Researcher: What surface does this minibinder cover on its target, a YozE SAM-like domain-containing protein from Candidatus Collierbacteria?

The target sequence is MSDLDYLNFSTDLKRIALWLADGNEPLADKFIEINKRKFENDNRVVGKKKVGEWLRRVSEYKARGWKSAEDALTLSVLLKNRFTL

The starting binder is SEAAREESLKRNYLSKFKRIIQILSSGDPSSPSYKKELESAASDAVKAHKKLAAAEKEDDSFLVDFANALNSGDSSPEELFDKIARKAFGIDDD

Here is the predicted structure of the unmutated complex.
């Protein structure tokens, strides 16, 4: 995965966090599914977890509720900080 | 009821969380008010989160992960936000 791929993912994650917090699950789910194709098996570690593990936690929003929105924002910031330099 | 109170606390927290996202997404970092608005939004979110976490009796590492994210790869831009998050959530970072 390129640096640009991670930065695009960061942008999508910020949108996902907003949509989950807003209760717009269809839009959140659409962008979660788009990003799963690239990142669900990504073993790069940021913030003590694999990127794929972060994404799995975000995708479980039906069971985890607001915690998935928090994880999405957290991963967004981690990726932006890691790859903007 | 307890369930109704927890739902109200959840909605309030999510409203404050959404405000943080809005500032990060559309705010002007060069604006004199940007930092102050972000500090205020973060403080509100932290207060709401503490009430929600206490009501749900959950112990979650989210606050540590969020603080680490703010601190992990940048020399300064979220440093103030990280300080506020640590103070407000009571996180000691070793």
């Amino acid at each position: 995965m390129s640096d640009l791929d991670y930065l695009n993912f960061s942008t999508d994650l910020k949108r996902i966090a907003l949509w989950l917090a807003d209760g717009n699950e269809p839009l959140a789910d659409k962008f979660i599914e788009i990003n799963k194709r690239k990142f669900e098996n990504d073993n790069r570690v940021v913030g003590k977890k694999k990127v794929g593990e972060w994404l799995r936690r975000v995708s479980e929003y039906k069971a985890r509720g607001w915690k998935s929105a928090e994880d999405a924002l957290t991963l967004s910031v981690l990726l932006k900080n890691r790859f903007t330099l | 009821s307890e369930a109704a109170r927890e739902e109200s606390l959840k909605r309030n927290y999510l409203s404050k969380f959404k405000r943080i996202i809005q500032i990060l997404s559309s705010g002007d970092p060069s604006s004199p008010s940007y930092k102050k608005e972000l500090e205020s939004a973060a403080s509100d979110a932290v207060k709401a989160h503490k009430k929600l976490a206490a009501a749900e009796k959950e112990d979650d590492s989210f606050l540590v992960d969020f603080a680490n994210a703010l601190n992990s790869g940048d020399s300064s831009p979220e440093e103030l936000f990280d300080k506020i998050a640590r103070k407000a959530f009571g996180i000691d970072d070793d």

Modeller: It covers a helical face where nonpolar side chains lie among charged ones. The binder's first helix rests on target A17, L18, A21, W66 and L73, with polar links to target D22 and E70, while its third helix reaches target V77 and L78. All structures and binding outcomes here are computed, not measured.

Researcher: What does Y13F/L24F/F62Y do to the strength of the complex?

Modeller: It is predicted to weaken it, so the start remains the running best. Binder Y13 lies against target W66 and hydrogen-bonds to target E70, which binder F62 also touches, while binder L24 grazes target K14. The variant has no reliable placement. Losing the Y13 hydroxyl may matter, but the three changes cannot be separated.

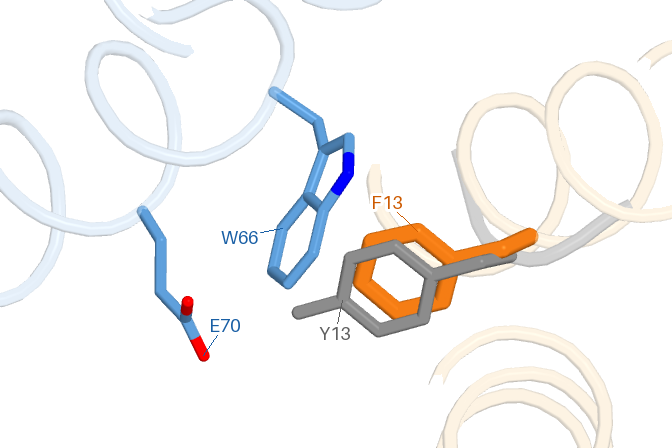
Y13F beside target W66 and E70, with the old side chain gray, the new one orange and target residues blue. Each close-up shows one of several predicted models, with close polar atoms joined by dashes; only those that persist from model to model count as bonds in the text.

Researcher: Does F17Y reduce how well the binder holds onto the target?

Modeller: Yes, the predicted hold is reduced. Binder F17, in the first helix, nestles among target A21, A69, E70 and L73. With tyrosine, no convincing arrangement emerges, perhaps because this largely nonpolar site cannot accommodate a hydroxyl.

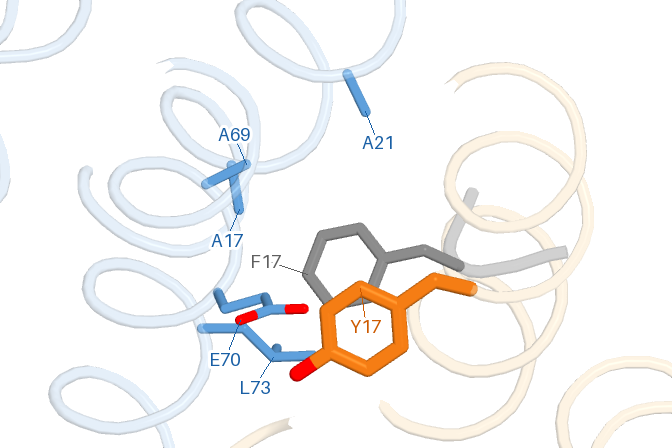
F17Y laid onto the earlier pose, with target A17, A21, A69, E70 and L73.

Researcher: Would you expect I21M to help this binder engage the target?

Modeller: No, it is expected to hinder engagement. Binder I21, a turn further along, sits against target A17, L18 and L73. The methionine variant cannot be placed with confidence, which suggests that a longer, more flexible chain fits poorly.

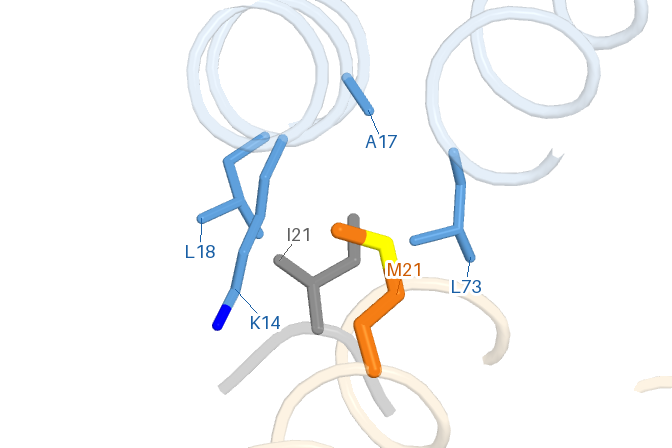
I21M with target K14, A17, L18 and L73.

Researcher: How does K10L/E58R/D60N affect the strength of the complex?

Modeller: The modelled complex weakens. Originally, binder K10 leans on target W66, the binder's loop residue E58 forms a salt bridge with target K67, and binder D60 has no lasting contact. The variant's pose is uncertain. Arginine facing a lysine could be repulsive, though that change is not isolated.

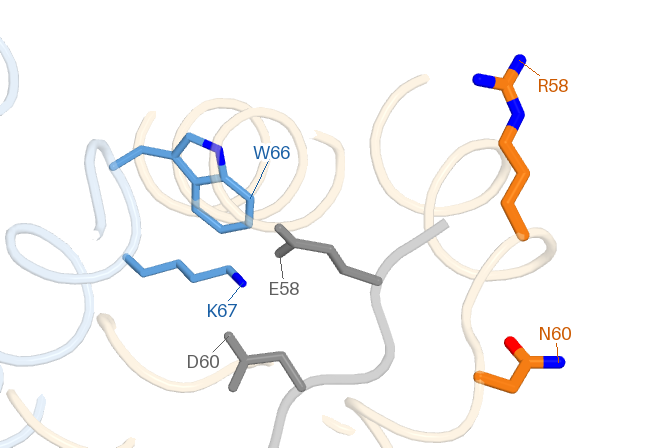
E58R and D60N laid onto the earlier pose, with target W66 and K67.

Researcher: Does K10I/F17V/N68D loosen the binder's hold?

Modeller: Yes, a looser hold is predicted. Binder K10 and F17 both touch the target beforehand, unlike N68 in the third helix, and afterwards there is no dependable pose. Valine may underfill the space the ring occupies, but the other changes could contribute.

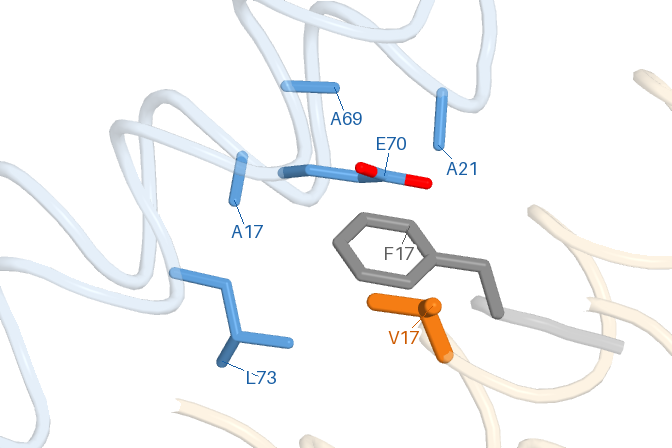
F17V with target A17, A21, A69, E70 and L73.

Researcher: Should L24F/H49R/F81W help the binder engage?

Modeller: Yes, it is predicted to help greatly, and this variant becomes the running best. In the binder's second helix, H49 only brushes target W66 and E70, whereas R49 lies against the tryptophan and forms a salt bridge with the glutamate. Binder F24 and W81 make no steady contact, while binder I21 gains target K14. Arginine suits an aromatic ring beside an acid, although this variant alone cannot assign the credit.

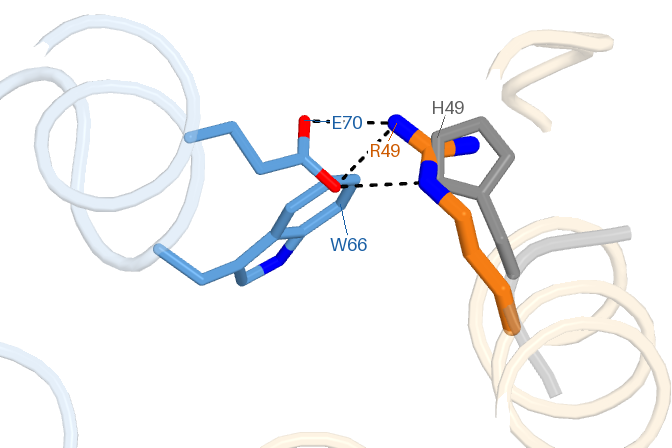
H49R with target W66 and E70.

Researcher: What does I21V do to the strength of that complex?

Modeller: Nothing notable in the prediction, so isoleucine stays. Valine keeps target A17, L18 and L73 but loses target K14, and binder K18 leaves target A21. A compact, branched side chain seems sufficient here.

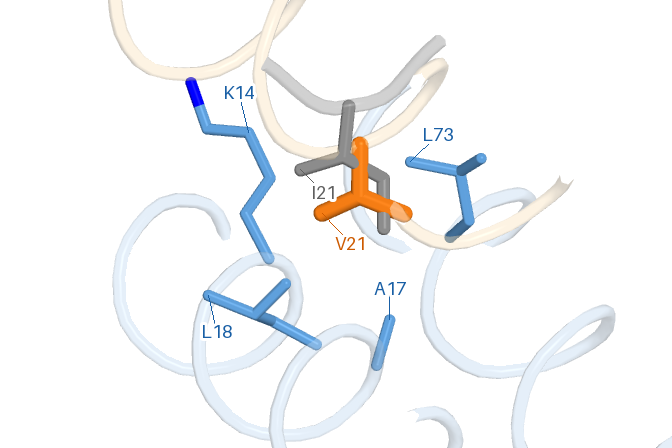
I21V with target K14, A17, L18 and L73.

Researcher: Does R49F reduce the hold on the target?

Modeller: Yes, the predicted hold falls sharply, and arginine is kept. Phenylalanine still meets target W66 but cannot form the salt bridge with target E70. Binder F17 and K18 also lose contacts, and gains by binder E58 and D82 do not compensate. This points to the charge pair being important.

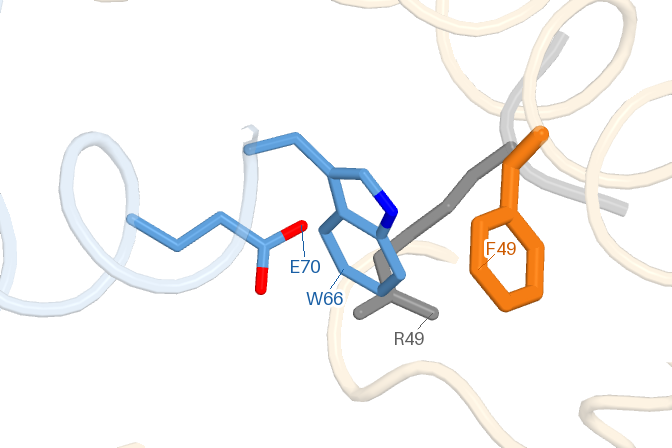
R49F with target W66 and E70.

Researcher: Would you expect Y13L to aid engagement?

Modeller: No, it is expected to hinder it severely. Binder Y13 offers a ring to target W66 and a hydrogen bond to target E70. Leucine has neither ring nor hydroxyl, which may be why the variant finds no trustworthy pose.

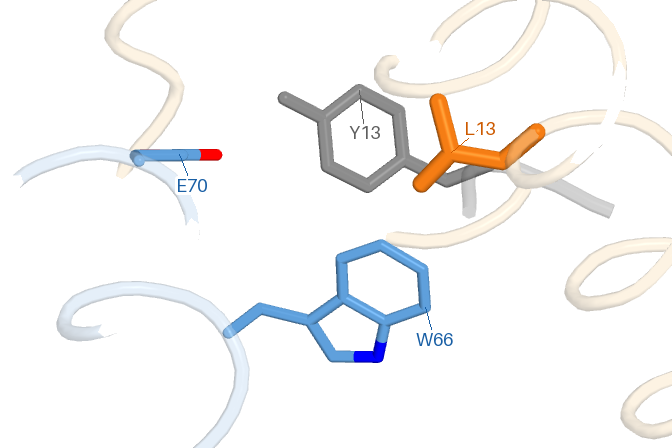
Y13L with target W66 and E70.

Researcher: What happens to the complex with F17R?

Modeller: It is predicted to be far weaker. Arginine gives up the ring's contacts with target A17, A21, A69 and L73, instead touching target W66 and pairing with target E70. The binder shifts, and its Y13 loses the hydrogen bond to that glutamate. A new salt bridge apparently cannot replace the nonpolar fit.

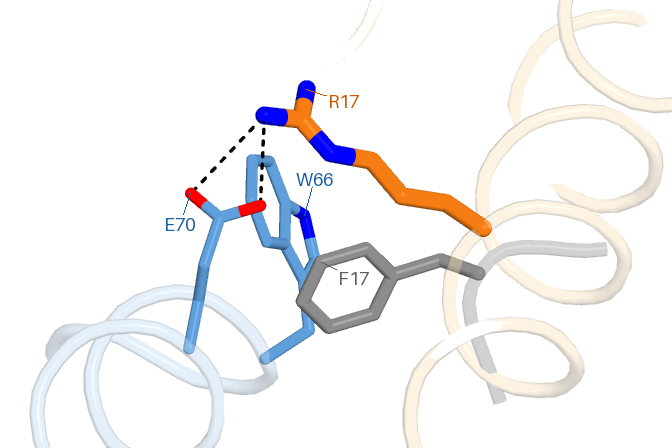
F17R with target W66 and E70, the old binder laid onto the new pose.

Researcher: Does R86M reduce how well the binder holds on?

Modeller: No, the modelled hold becomes much firmer, making this the running best. In the binder's fourth helix, R86 has no stable partner, but M86 settles against the target loop at G47 and K48. The pose shifts: binder W81 hydrogen-bonds to target T74 and binder D82 reaches target L78 and N81, while the first helix gives up some contact with target A17 and A21. Plausibly, an uncharged chain approaches this lysine-rich loop more easily than arginine.

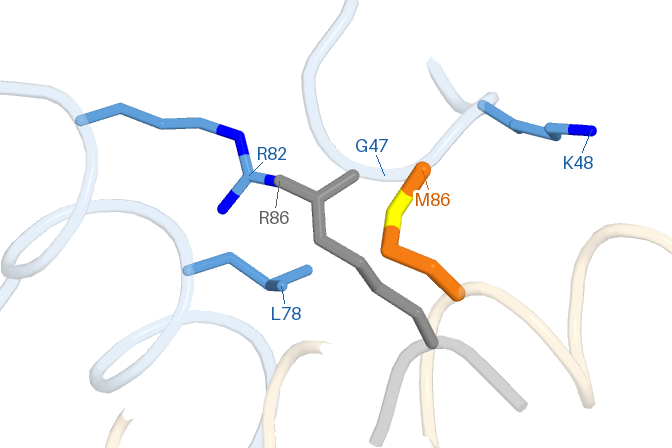
R86M with target G47, K48, L78 and R82.

Researcher: Would F17Y help engagement in this shifted pose?

Modeller: No, predicted engagement is far poorer. Binder F17 now rests on target A69, E70 and L73, and tyrosine again leaves the placement unresolved. The hydroxyl seems unwelcome in either arrangement.

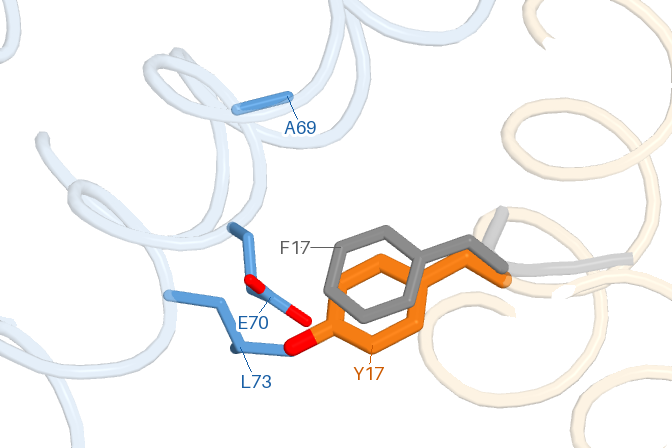
F17Y with target A69, E70 and L73.

Researcher: What does L14E do to the strength of the complex?

Modeller: It greatly weakens the computed complex. Binder L14, in the first helix, spans target A21 and W66, and glutamate keeps only the tryptophan. Binder Y13, F17 and K18 each lose some packing, though K18 picks up target A21. A charge is probably costly on this nonpolar patch.

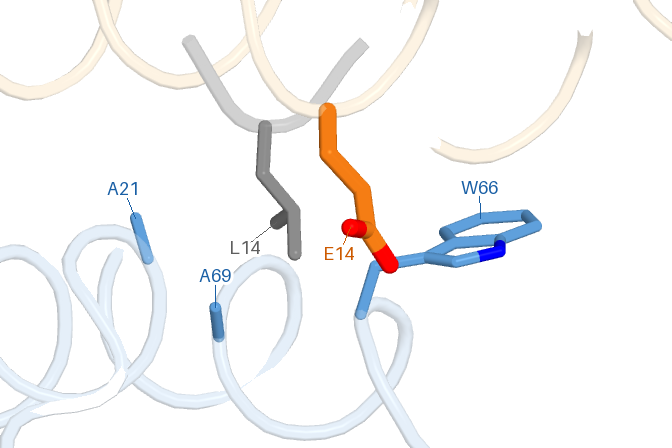
L14E with target A21, W66 and A69.

Researcher: Does F89L lessen the binder's grip?

Modeller: No, the predicted grip is firmer, and the change joins the running best. In the fourth helix, binder F89 touches target K49 and W54, whereas L89 touches target G47 and W54. The smaller side chain may fit better between loop and tryptophan.

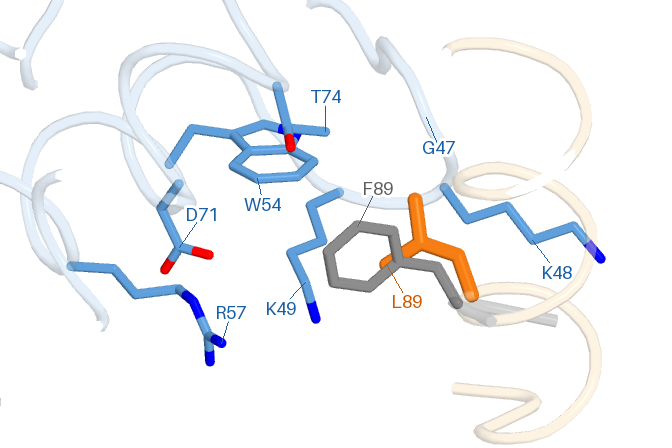
F89L with target residues including G47, K48, K49 and W54.

Researcher: Would you expect A67L to help the binder engage?

Modeller: No, a large setback is predicted. Neither residue at this third-helix position steadily touches the target, yet binder K10 loses target W66 and binder D82 loses a salt bridge with target R82. The extra bulk might disturb how the binder's own helices sit.

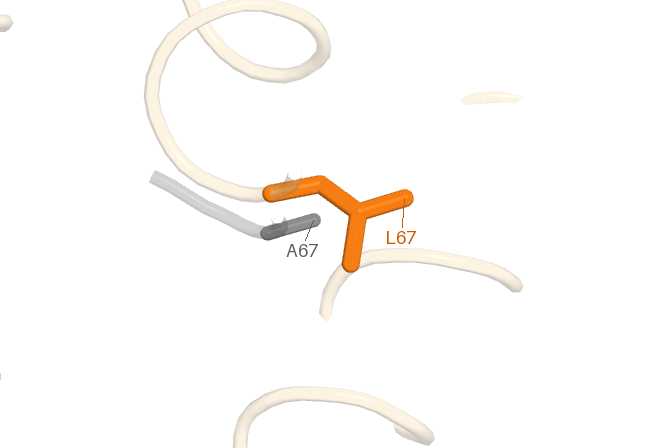
A67L, with no target residue near enough to draw.

Researcher: How does S33D alter the strength of the complex?

Modeller: Predicted strength stays about the same, and the change is not carried forward. Neither serine nor aspartate at this second-helix position has a lasting target contact, consistent with the lack of effect.

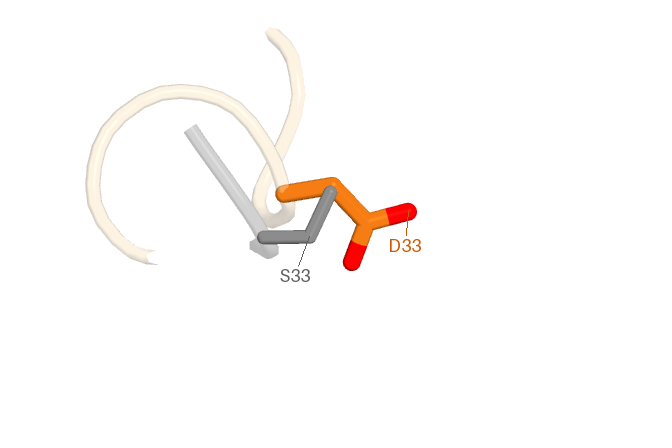
S33D, with no target residue near enough to draw.

Researcher: Does R49F reduce the hold of the present running best?

Modeller: Yes, the modelled hold is reduced. Contact with target W66 survives and the salt bridge with target E70 disappears, this time with no other contacts changing. That strengthens the case for a positive charge here.

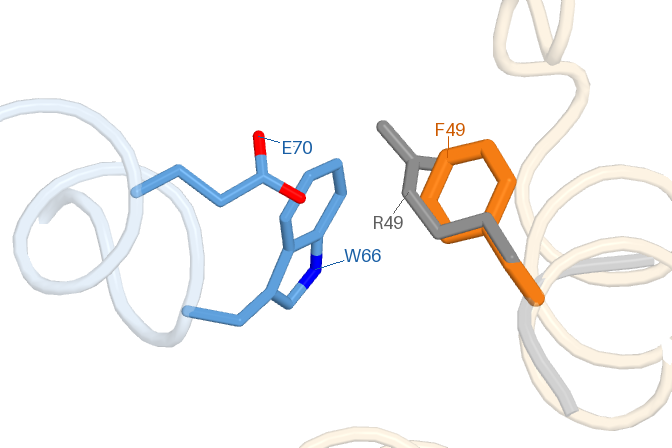
R49F with target W66 and E70.

Researcher: Should Q22D help engagement?

Modeller: No, it is expected to hinder it greatly. Binder Q22, in the first helix, only skims target L18, and aspartate makes no steady contact. So small a difference in contacts does not explain the loss.

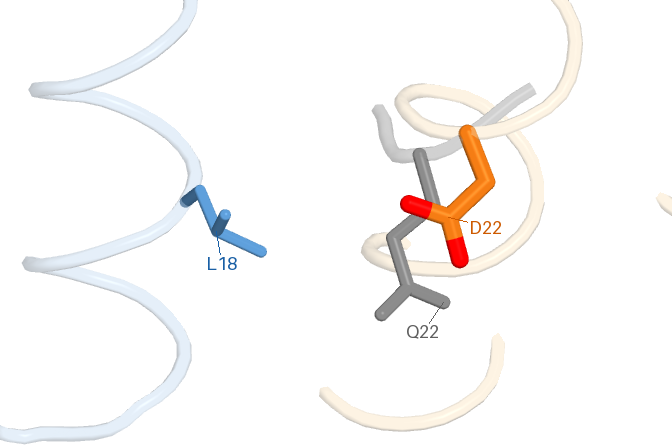
Q22D with target L18.

Researcher: What does L14I do to the complex?

Modeller: It is predicted to weaken it greatly, so leucine stays. Isoleucine keeps target A21 but loses target W66, the reverse of glutamate. The position seems to need a shape that reaches both, as well as nonpolar character.

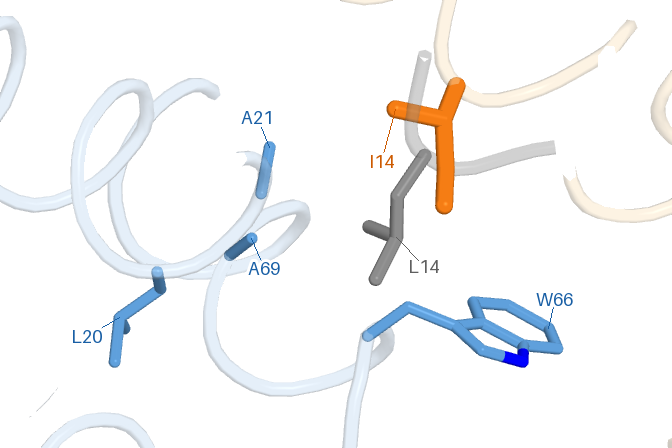
L14I with target L20, A21, W66 and A69.

Researcher: Which design comes out best overall?

Modeller: The one carrying L24F/H49R/F81W/R86M/F89L, which has a confidently modelled interface and is predicted to bind far better than the start.

Its sequence is SEAAREESLKRNYLSKFKRIIQIFSSGDPSSPSYKKELESAASDAVKARKKLAAAEKEDDSFLVDFANALNSGDSSPEELWDKIAMKALGIDDD

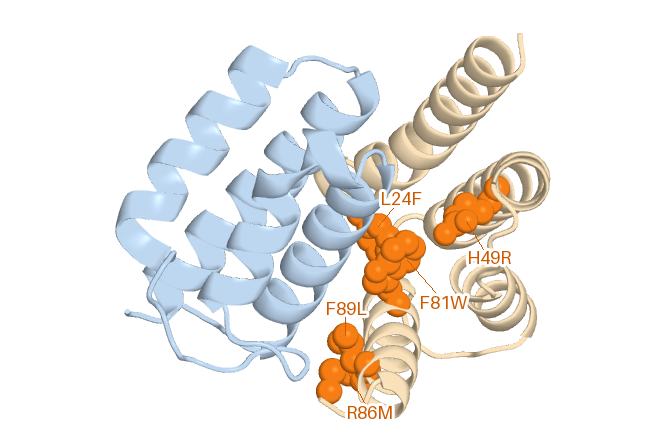
The whole final complex, with the target pale blue, the binder pale orange and side chains that differ from the start as orange spheres.

Researcher: What does this target want from a binder?

Modeller: Around target W66 and E70, the predictions favor side chains that combine packing with a polar bond, as binder Y13 and R49 do. On the neighbouring nonpolar patch, they favor leucine at binder position 14, phenylalanine at 17 and isoleucine or valine at 21. Salt bridges from binder K18 to target D22 and binder E58 to target K67 persist, though neither is tested alone.

In the fourth helix, they favor the nonpolar M86 and L89 against the target's G47 loop and W54. Binder W81 ends up on target L73, T74 and V77, and binder F24 on target K14 and L73, but their separate contributions are unknown.

They disfavor a hydroxyl or positive charge at binder position 17, methionine at 21, an acid at 14 or 22, and losing the charge at 49. Even a close substitute such as isoleucine at 14, or added bulk outside the interface at 67, can sharply reduce predicted binding.